The target is the Xcc1710-like domain-containing protein from Xanthomonadales.

Target sequence: MQLMWQPDESPRAITGVDGQRVRMGATWQTRSFWVDARRTQPWTPARLEDIDESALSELLDAGPEVILLGTGPRARLLAPALQAGILRRGCGIECMDNAAAARTYNVLLGEGRAVLAAFLIDAD

Starting minibinder sequence: MEEEAVELAEEAFREVLKEFGGRVTDYDIFLSLRGSNVTINIFLNLKDKPGEWLTFRFRSRLKR

Predicted complex (target, then binder):
């Protein structure tokens, strides 16, 4: 049996989380953003309470199979009505802290899944 | 059941530790099995770079 090394050198790979910062490639992001296999985009909500249907529609329009919502340094739950709206669009959603979301995103992306990660970063 | 996949993950982790073991403060290993295809993701936290991790991805097949 042989193992094949595939080091993750993608410029959109998430490589760290430190407090309210998320590292993508070699650059720390200090404002909320979302990422999928094709692109990175700024994302308006800074806090979970700022998320509305418009912010979620932006993510859904990218066409993901599942959204990983990083809720900051601690896992928090998205309002049930908003989660139900995402599920009605045929998209999964998982809420977790930013570090967990980043690692799960890397795993699912590496499996070829249509995953989107959105990270809440409250810069104050 | 997925015993061969676990053995692959252990082997992959040993390979990564050969190079980085002295710097590692924590790790995560994710094992994914789709049919006969195994994907192993290893995340290493490093003592000299708090909050950052190295990511290693291994792919293999269990049988034909």
């Amino acid at each position: 049996m042989q193992l094949m090394w595939q080091p993750d050198e993608s410029p959109r790979a998430i490589t760290g989380v430190d407090g309210q910062r998320v590292r993508m490639g070699a650059t720390w992001q200090t404002r909320s953003f979302w990422v999928d296999a094709r692109r990175t985009q700024p994302w308006t909500p800074a806090r979970l309470e700022d998320i509305d249907e418009s912010a979620l529609s932006e993510l859904l329009d990218a066409g993901p199979e599942v959204i990983l919502l990083g809720t900051g340094p601690r896992a928090r739950l998205l309002a049930p009505a908003l989660q139900a709206g995402i599920l009605r669009r045929g998209c999964g959603i998982e809420c977790m802290d930013n570090a967990a979301a980043a690692r799960t995103y890397n795993v699912l992306l590496g499996e070829g899944r249509a995953v989107l990660a959105a990270f809440l970063i409250d810069a104050d | 059941m997925e015993e061969e996949a676990v053995e692959l993950a252990e082997e992959a982790f040993r390979e990564v530790l050969k190079e980085f073991g002295g710097r590692v403060t924590d790790y995560d290993i994710f094992l994914s099995l789709r049919g006969s295809n195994v994907t192993i993701n290893i995340f290493l936290n490093l003592k000299d770079k708090p909050g950052e991790w190295l990511t290693f991805r291994f792919r293999s097949r269990l049988k034909r």

All structures and changes in binding described here come from prediction, and none was measured.

The first variant, E52N/F56L, ranked lower than the starting design. It removed a negative charge from a binder loop and an aromatic ring from the third strand. The model could not place either design on the target with confidence, so there were no contacts to explain the drop. The starting sequence remained the working design.

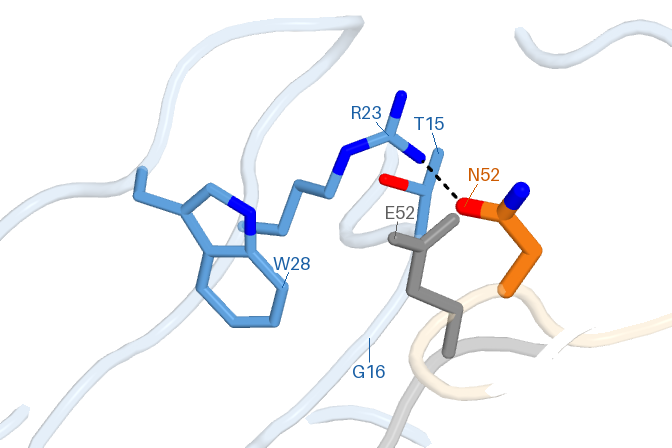
E52N near target residues T15, G16, R23 and W28, with the old side chain in gray, the new one in orange and the target's residues in blue. Only one of the repeated predictions is pictured each time, with dashes for its possible hydrogen bonds; the description keeps to bonds found in a majority of the models.

E11V/E52N also ranked lower. It paired the same loop mutation with a swap from glutamate to hydrophobic valine in the binder's helix, and its position on the target was again uncertain. E52N was common to both variants but was never tried alone, so it could not be singled out as the cause.

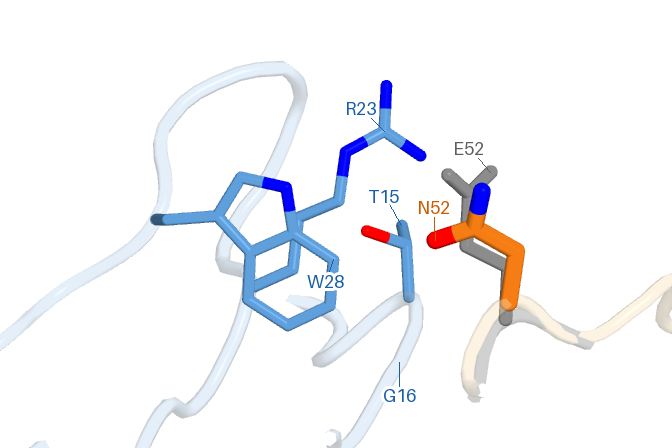
E52N with target residues T15, G16, R23 and W28.

N41L, in the binder's second strand, was predicted to be harmful. Leucine is close to asparagine in size but lacks its hydrogen-bonding amide. Without a reliable model of the complex, it was unclear whether that loss mattered to the interface or to the binder itself.

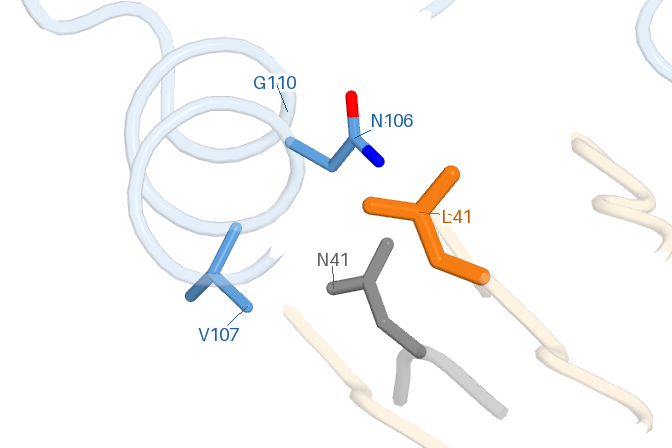
N41L with target residues N106, V107 and G110.

F30L left the ranking about where it was. Trading an aromatic ring for a smaller aliphatic side chain in the first strand did not give the binder a definite place on the target, and the mutation was set aside.

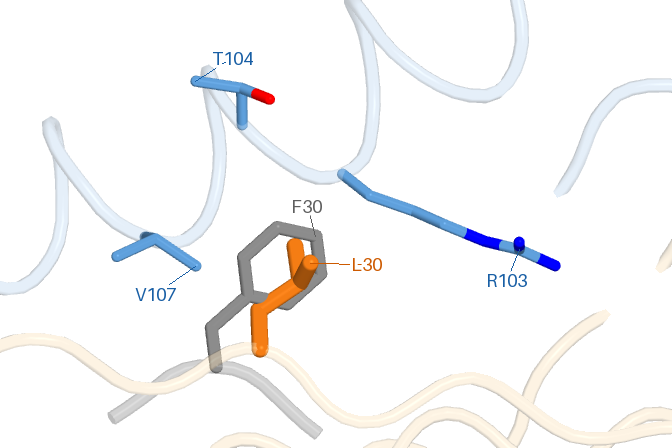
F30L with target residues R103, T104 and V107.

The double mutation F43Q/W53Y ranked lower. It replaced a second-strand phenylalanine with polar glutamine and a loop tryptophan with the smaller tyrosine. The binding arrangement stayed unresolved, leaving no way to divide the effect between the two.

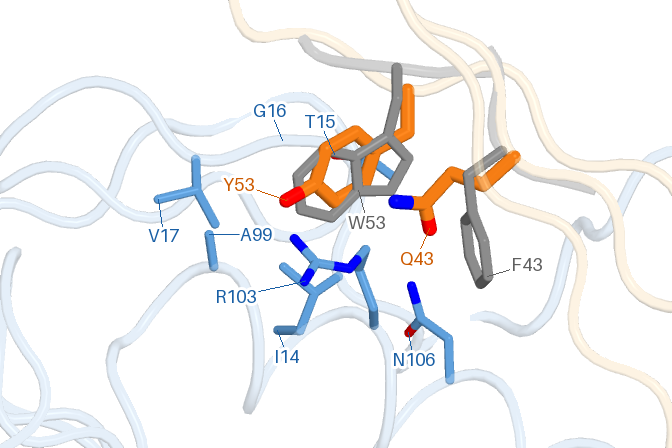
F43Q/W53Y with target residues I14, T15, G16, V17, A99, R103 and N106.

V16I made no real difference to the ranking. It added a single carbon to a hydrophobic side chain in the binder's helix, and the complex was as uncertain as before. The working design was still the starting sequence.

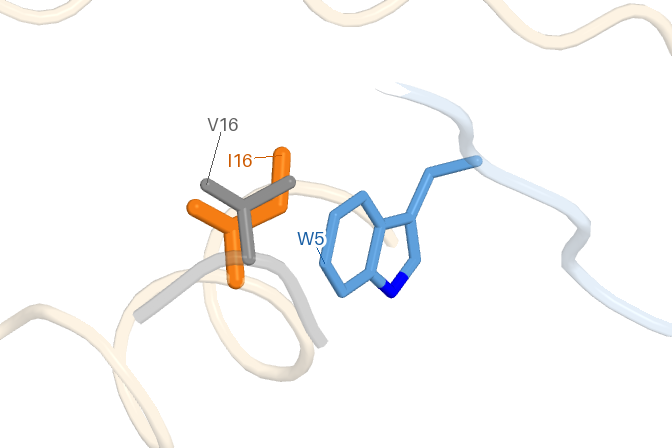
V16I with target residue W5.

D28H/W53F ranked far higher, and for the first time the binder had a well-defined place on the target. H28, in the first strand, rested against the target's R103. In the loop, F53 nestled against the target's T15, G16, V17, A102 and R103, while its backbone hydrogen-bonded to the backbone of T15.

Phenylalanine may have fitted this spot between a target strand and helix better than the bulkier tryptophan, and histidine offered a flat ring for the arginine to lie against. Both explanations were inferences, and because the mutations arrived together, neither could take the credit alone. The pair went into the working design.

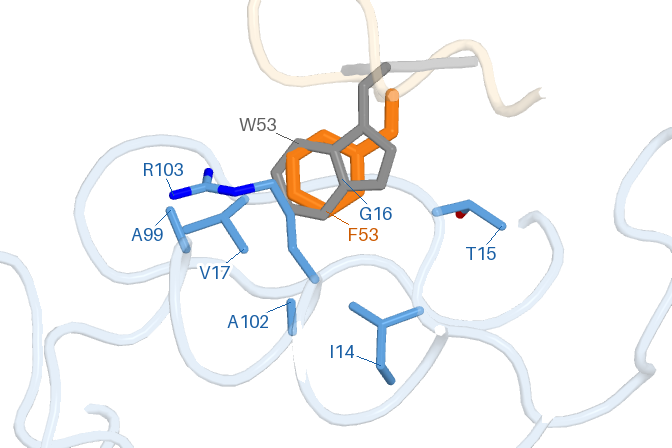
W53F with target residues I14, T15, G16, V17, A99, A102 and R103.

F30Y was predicted to strengthen binding. The first-strand phenylalanine had lain against R103 and V107 on the target's helix. Tyrosine preserved those contacts and added a hydrogen bond to R103, and elsewhere the binder's E11 came to touch the target's M1. The likely advantage was that one side chain now served both neighbors, with a ring for the nonpolar valine and a hydroxyl for the arginine. Y30 was carried forward.

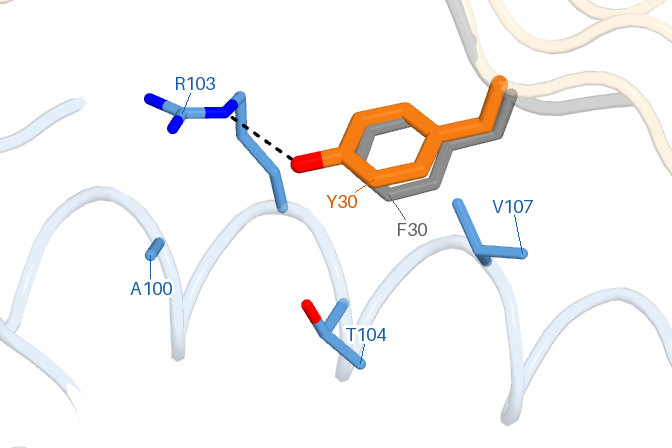
F30Y with target residues A100, R103, T104 and V107.

With F53Q, the design ranked far lower. Glutamine kept the backbone hydrogen bond to the target's T15, which needs no particular side chain, but lost the ring's packing against target residues I14, T15, G16, A102 and R103. The losses spread along the interface. The binder's E11 left the target's L3, and the binder's R57 lost both a backbone hydrogen bond with the target's Q6 and a salt bridge with its D8.

This suggested that the phenyl ring anchored the loop and helped hold distant contacts in place, a job that a flexible, polar side chain could not do. F53 stayed.

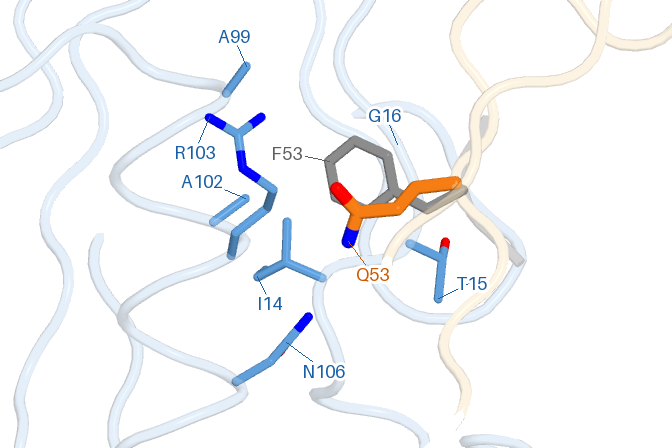
F53Q with target residues I14, T15, G16, A99, A102, R103 and N106.

S32V, in the first strand, was predicted to be helpful. Serine had hydrogen-bonded to the target's E111, whereas valine simply sat against it. The binder's nearby R34 gained a salt bridge to that glutamate, and the binder's S60 lost a hydrogen bond to the backbone of the target's Q2.

Giving up a hydrogen bond can pay when a charged partner takes over, as the arginine may have done here. Valine also favors strand conformations and could have steadied the binder's sheet. V32 joined the working design.

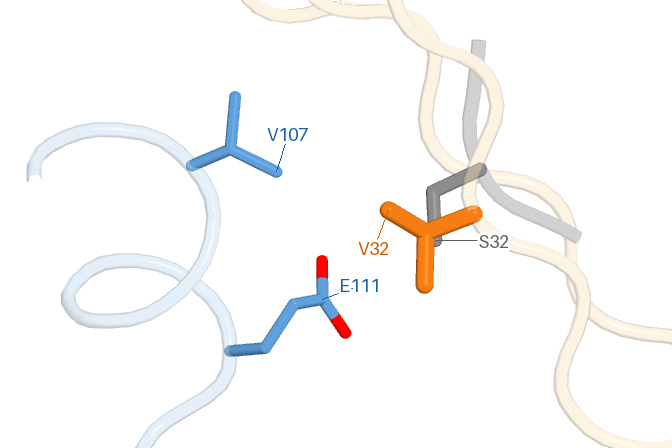
S32V with target residues V107 and E111.

The ranking hardly moved with F20Y. Neither ring at this position in the binder's helix made lasting contact with the target, so the added hydroxyl had no partner across the interface. A new contact between the binder's A12 and the target's L3 brought no clear benefit, and F20 was retained.

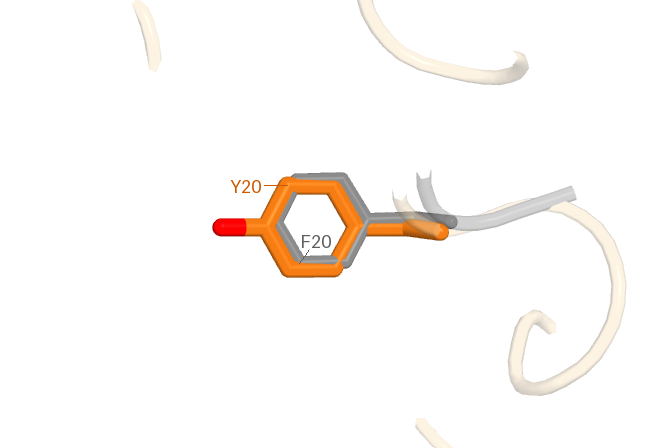
F20Y, with no target residue close enough to be drawn.

P50E/E52Y was predicted to weaken binding. In the binder's loop, P50 had only grazed the target's D18 and W28, and glutamate in its place made no lasting contact. E52 had lain along the target's R23 and formed a salt bridge with it. Tyrosine still touched R23 and also reached the target's W28, but could not pair charges with the arginine. Elsewhere, the binder's L54 gained a contact with the target's W5.

The extra packing may not have made up for the salt bridge, or removing proline may have loosened the loop. The variant could not distinguish between these explanations, and both mutations were dropped.

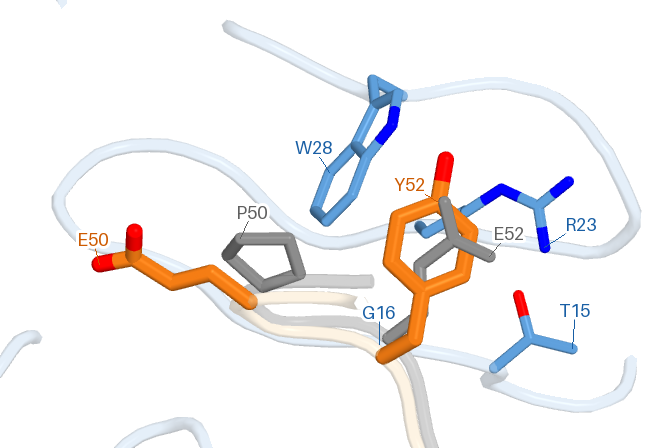
P50E/E52Y with target residues T15, G16, R23 and W28.

T55Q ranked higher. In the third strand, threonine had made only glancing contact with the target's W5 and P7. The longer glutamine reached the target's N106 and hydrogen-bonded to it, while the binder's R57 lost its hydrogen bond to the backbone of the same residue. Glutamine and asparagine can each donate and accept hydrogen bonds, so the new pairing may have been the more favorable one. The working design took on Q55.

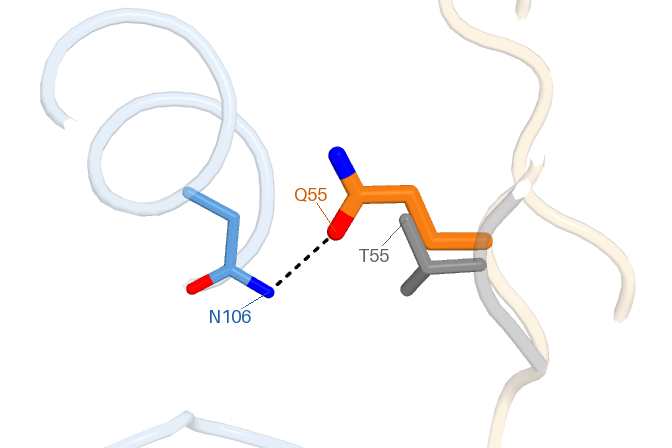
T55Q with target residue N106.

K49M was predicted to be harmless, though it offered no gain. Neither lysine nor methionine at this loop position held a contact with the target, which probably explained why removing the charge mattered so little. The lysine stayed.

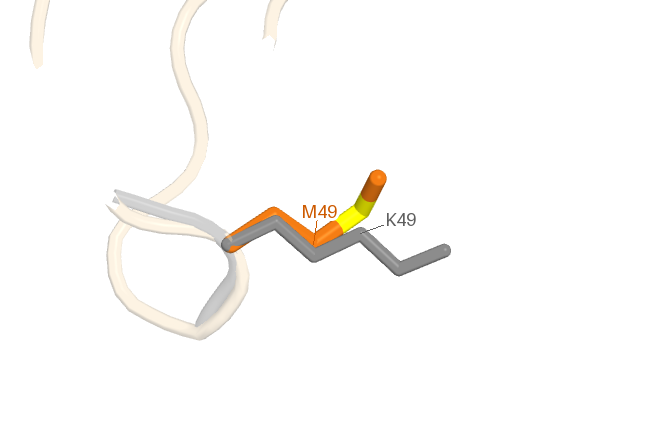
K49M, with no target residue close enough to be drawn.

T39S ranked about level with the working design. Threonine and serine both hydrogen-bonded from the second strand to the target's E111. The hydroxyl seemed to be the useful part of the side chain and the methyl group dispensable. With nothing gained, T39 was kept.

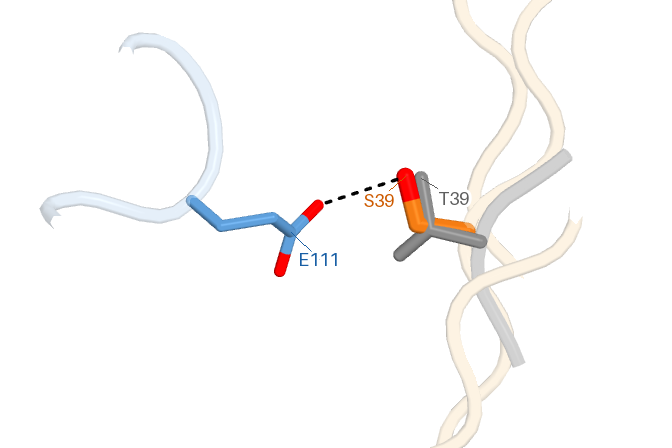
T39S with target residue E111.

N41F was predicted to be harmful. The second-strand asparagine had rested against the target's V107, and phenylalanine touched both V107 and E111. However, the binder's R59 lost its salt bridge to E111 and its hydrogen bond to the backbone of the target's G110. The ring may have crowded this polar cluster. Leucine had also ranked lower here, before the binder had a settled position, so both results pointed to a preference for the polar asparagine over a hydrophobic residue. N41 remained.

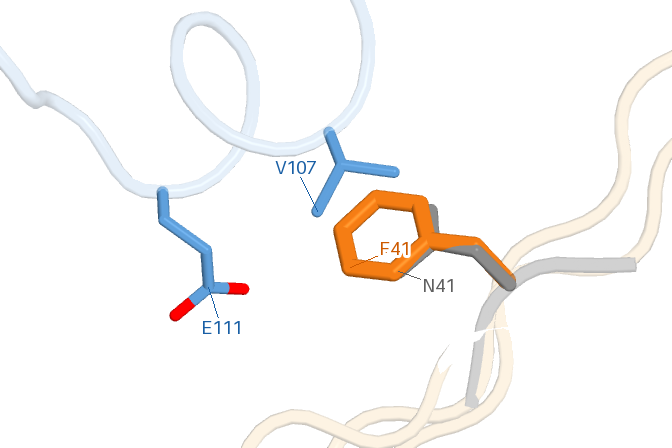
N41F with target residues V107 and E111.

F56M left predicted binding essentially unchanged. Methionine lay against the target's W5 from the third strand, as phenylalanine had. The binder's F58 gained a contact with W5 too, while its R59 lost the hydrogen bond to the backbone of the target's G110. Hydrophobic contact with the tryptophan apparently did not require a ring at position 56, but the mutation brought no advantage and was not adopted.

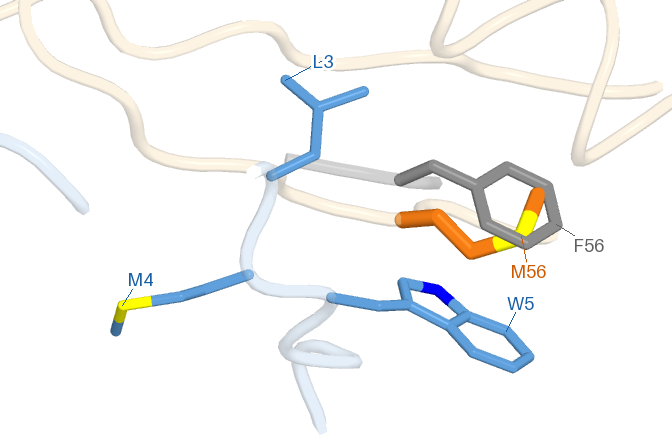
F56M with target residues L3, M4 and W5.

The best design overall was the one reached with T55Q, carrying D28H/F30Y/S32V/W53F/T55Q. It ranked far higher than the starting design and had a confidently predicted interface.

Final sequence: MEEEAVELAEEAFREVLKEFGGRVTDYHIYLVLRGSNVTINIFLNLKDKPGEFLQFRFRSRLKR

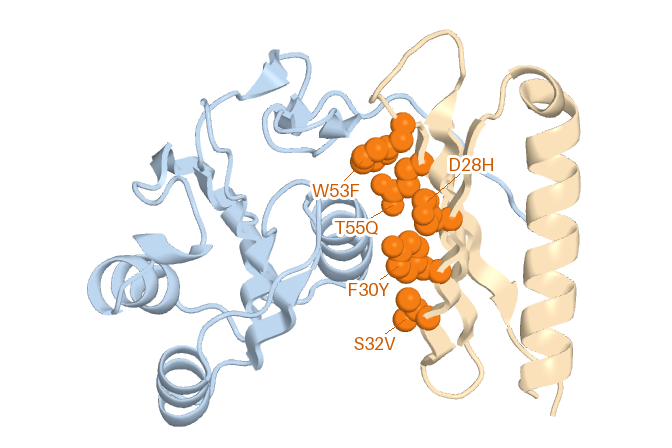
The whole final complex, with the target in pale blue, the binder in pale orange and the side chains that differ from the start as orange spheres.

Against this target, the predictions favored a binder that laid its sheet across the helical surface from R103 to E111 and anchored a loop beside the target's I14 to V17. The clearest preference was for phenylalanine at binder position 53, in contact with the target's I14, T15, G16 and A102. Backbone hydrogen bonds from the binder's G51 and F53 to the target's V17 and T15 secured that loop, as did a salt bridge from the binder's E52 to the target's R23.

Along the helix, the target's R103 suited rings that could also hydrogen-bond, supplied by the binder's H28 and Y30. The binder's Y30, N41 and F43 covered the target's V107, and a glutamine at 55 reached the target's N106. Around the target's E111, the favored arrangement was a valine at binder position 32, a small hydroxyl side chain at 39, and arginines at 34 and 59. Near the target's N-terminus, the binder's F56 and F58 met W5 and L3, with methionine serving about as well at 56.

The predictions argued against glutamine at binder position 53, leucine or phenylalanine at 41, and replacing P50 and E52 together. Changes at 20 and 49, which had no lasting contact with the target, offered little. More contact was not in itself an advantage: both variants that added an aromatic ring but lost a salt bridge ranked lower.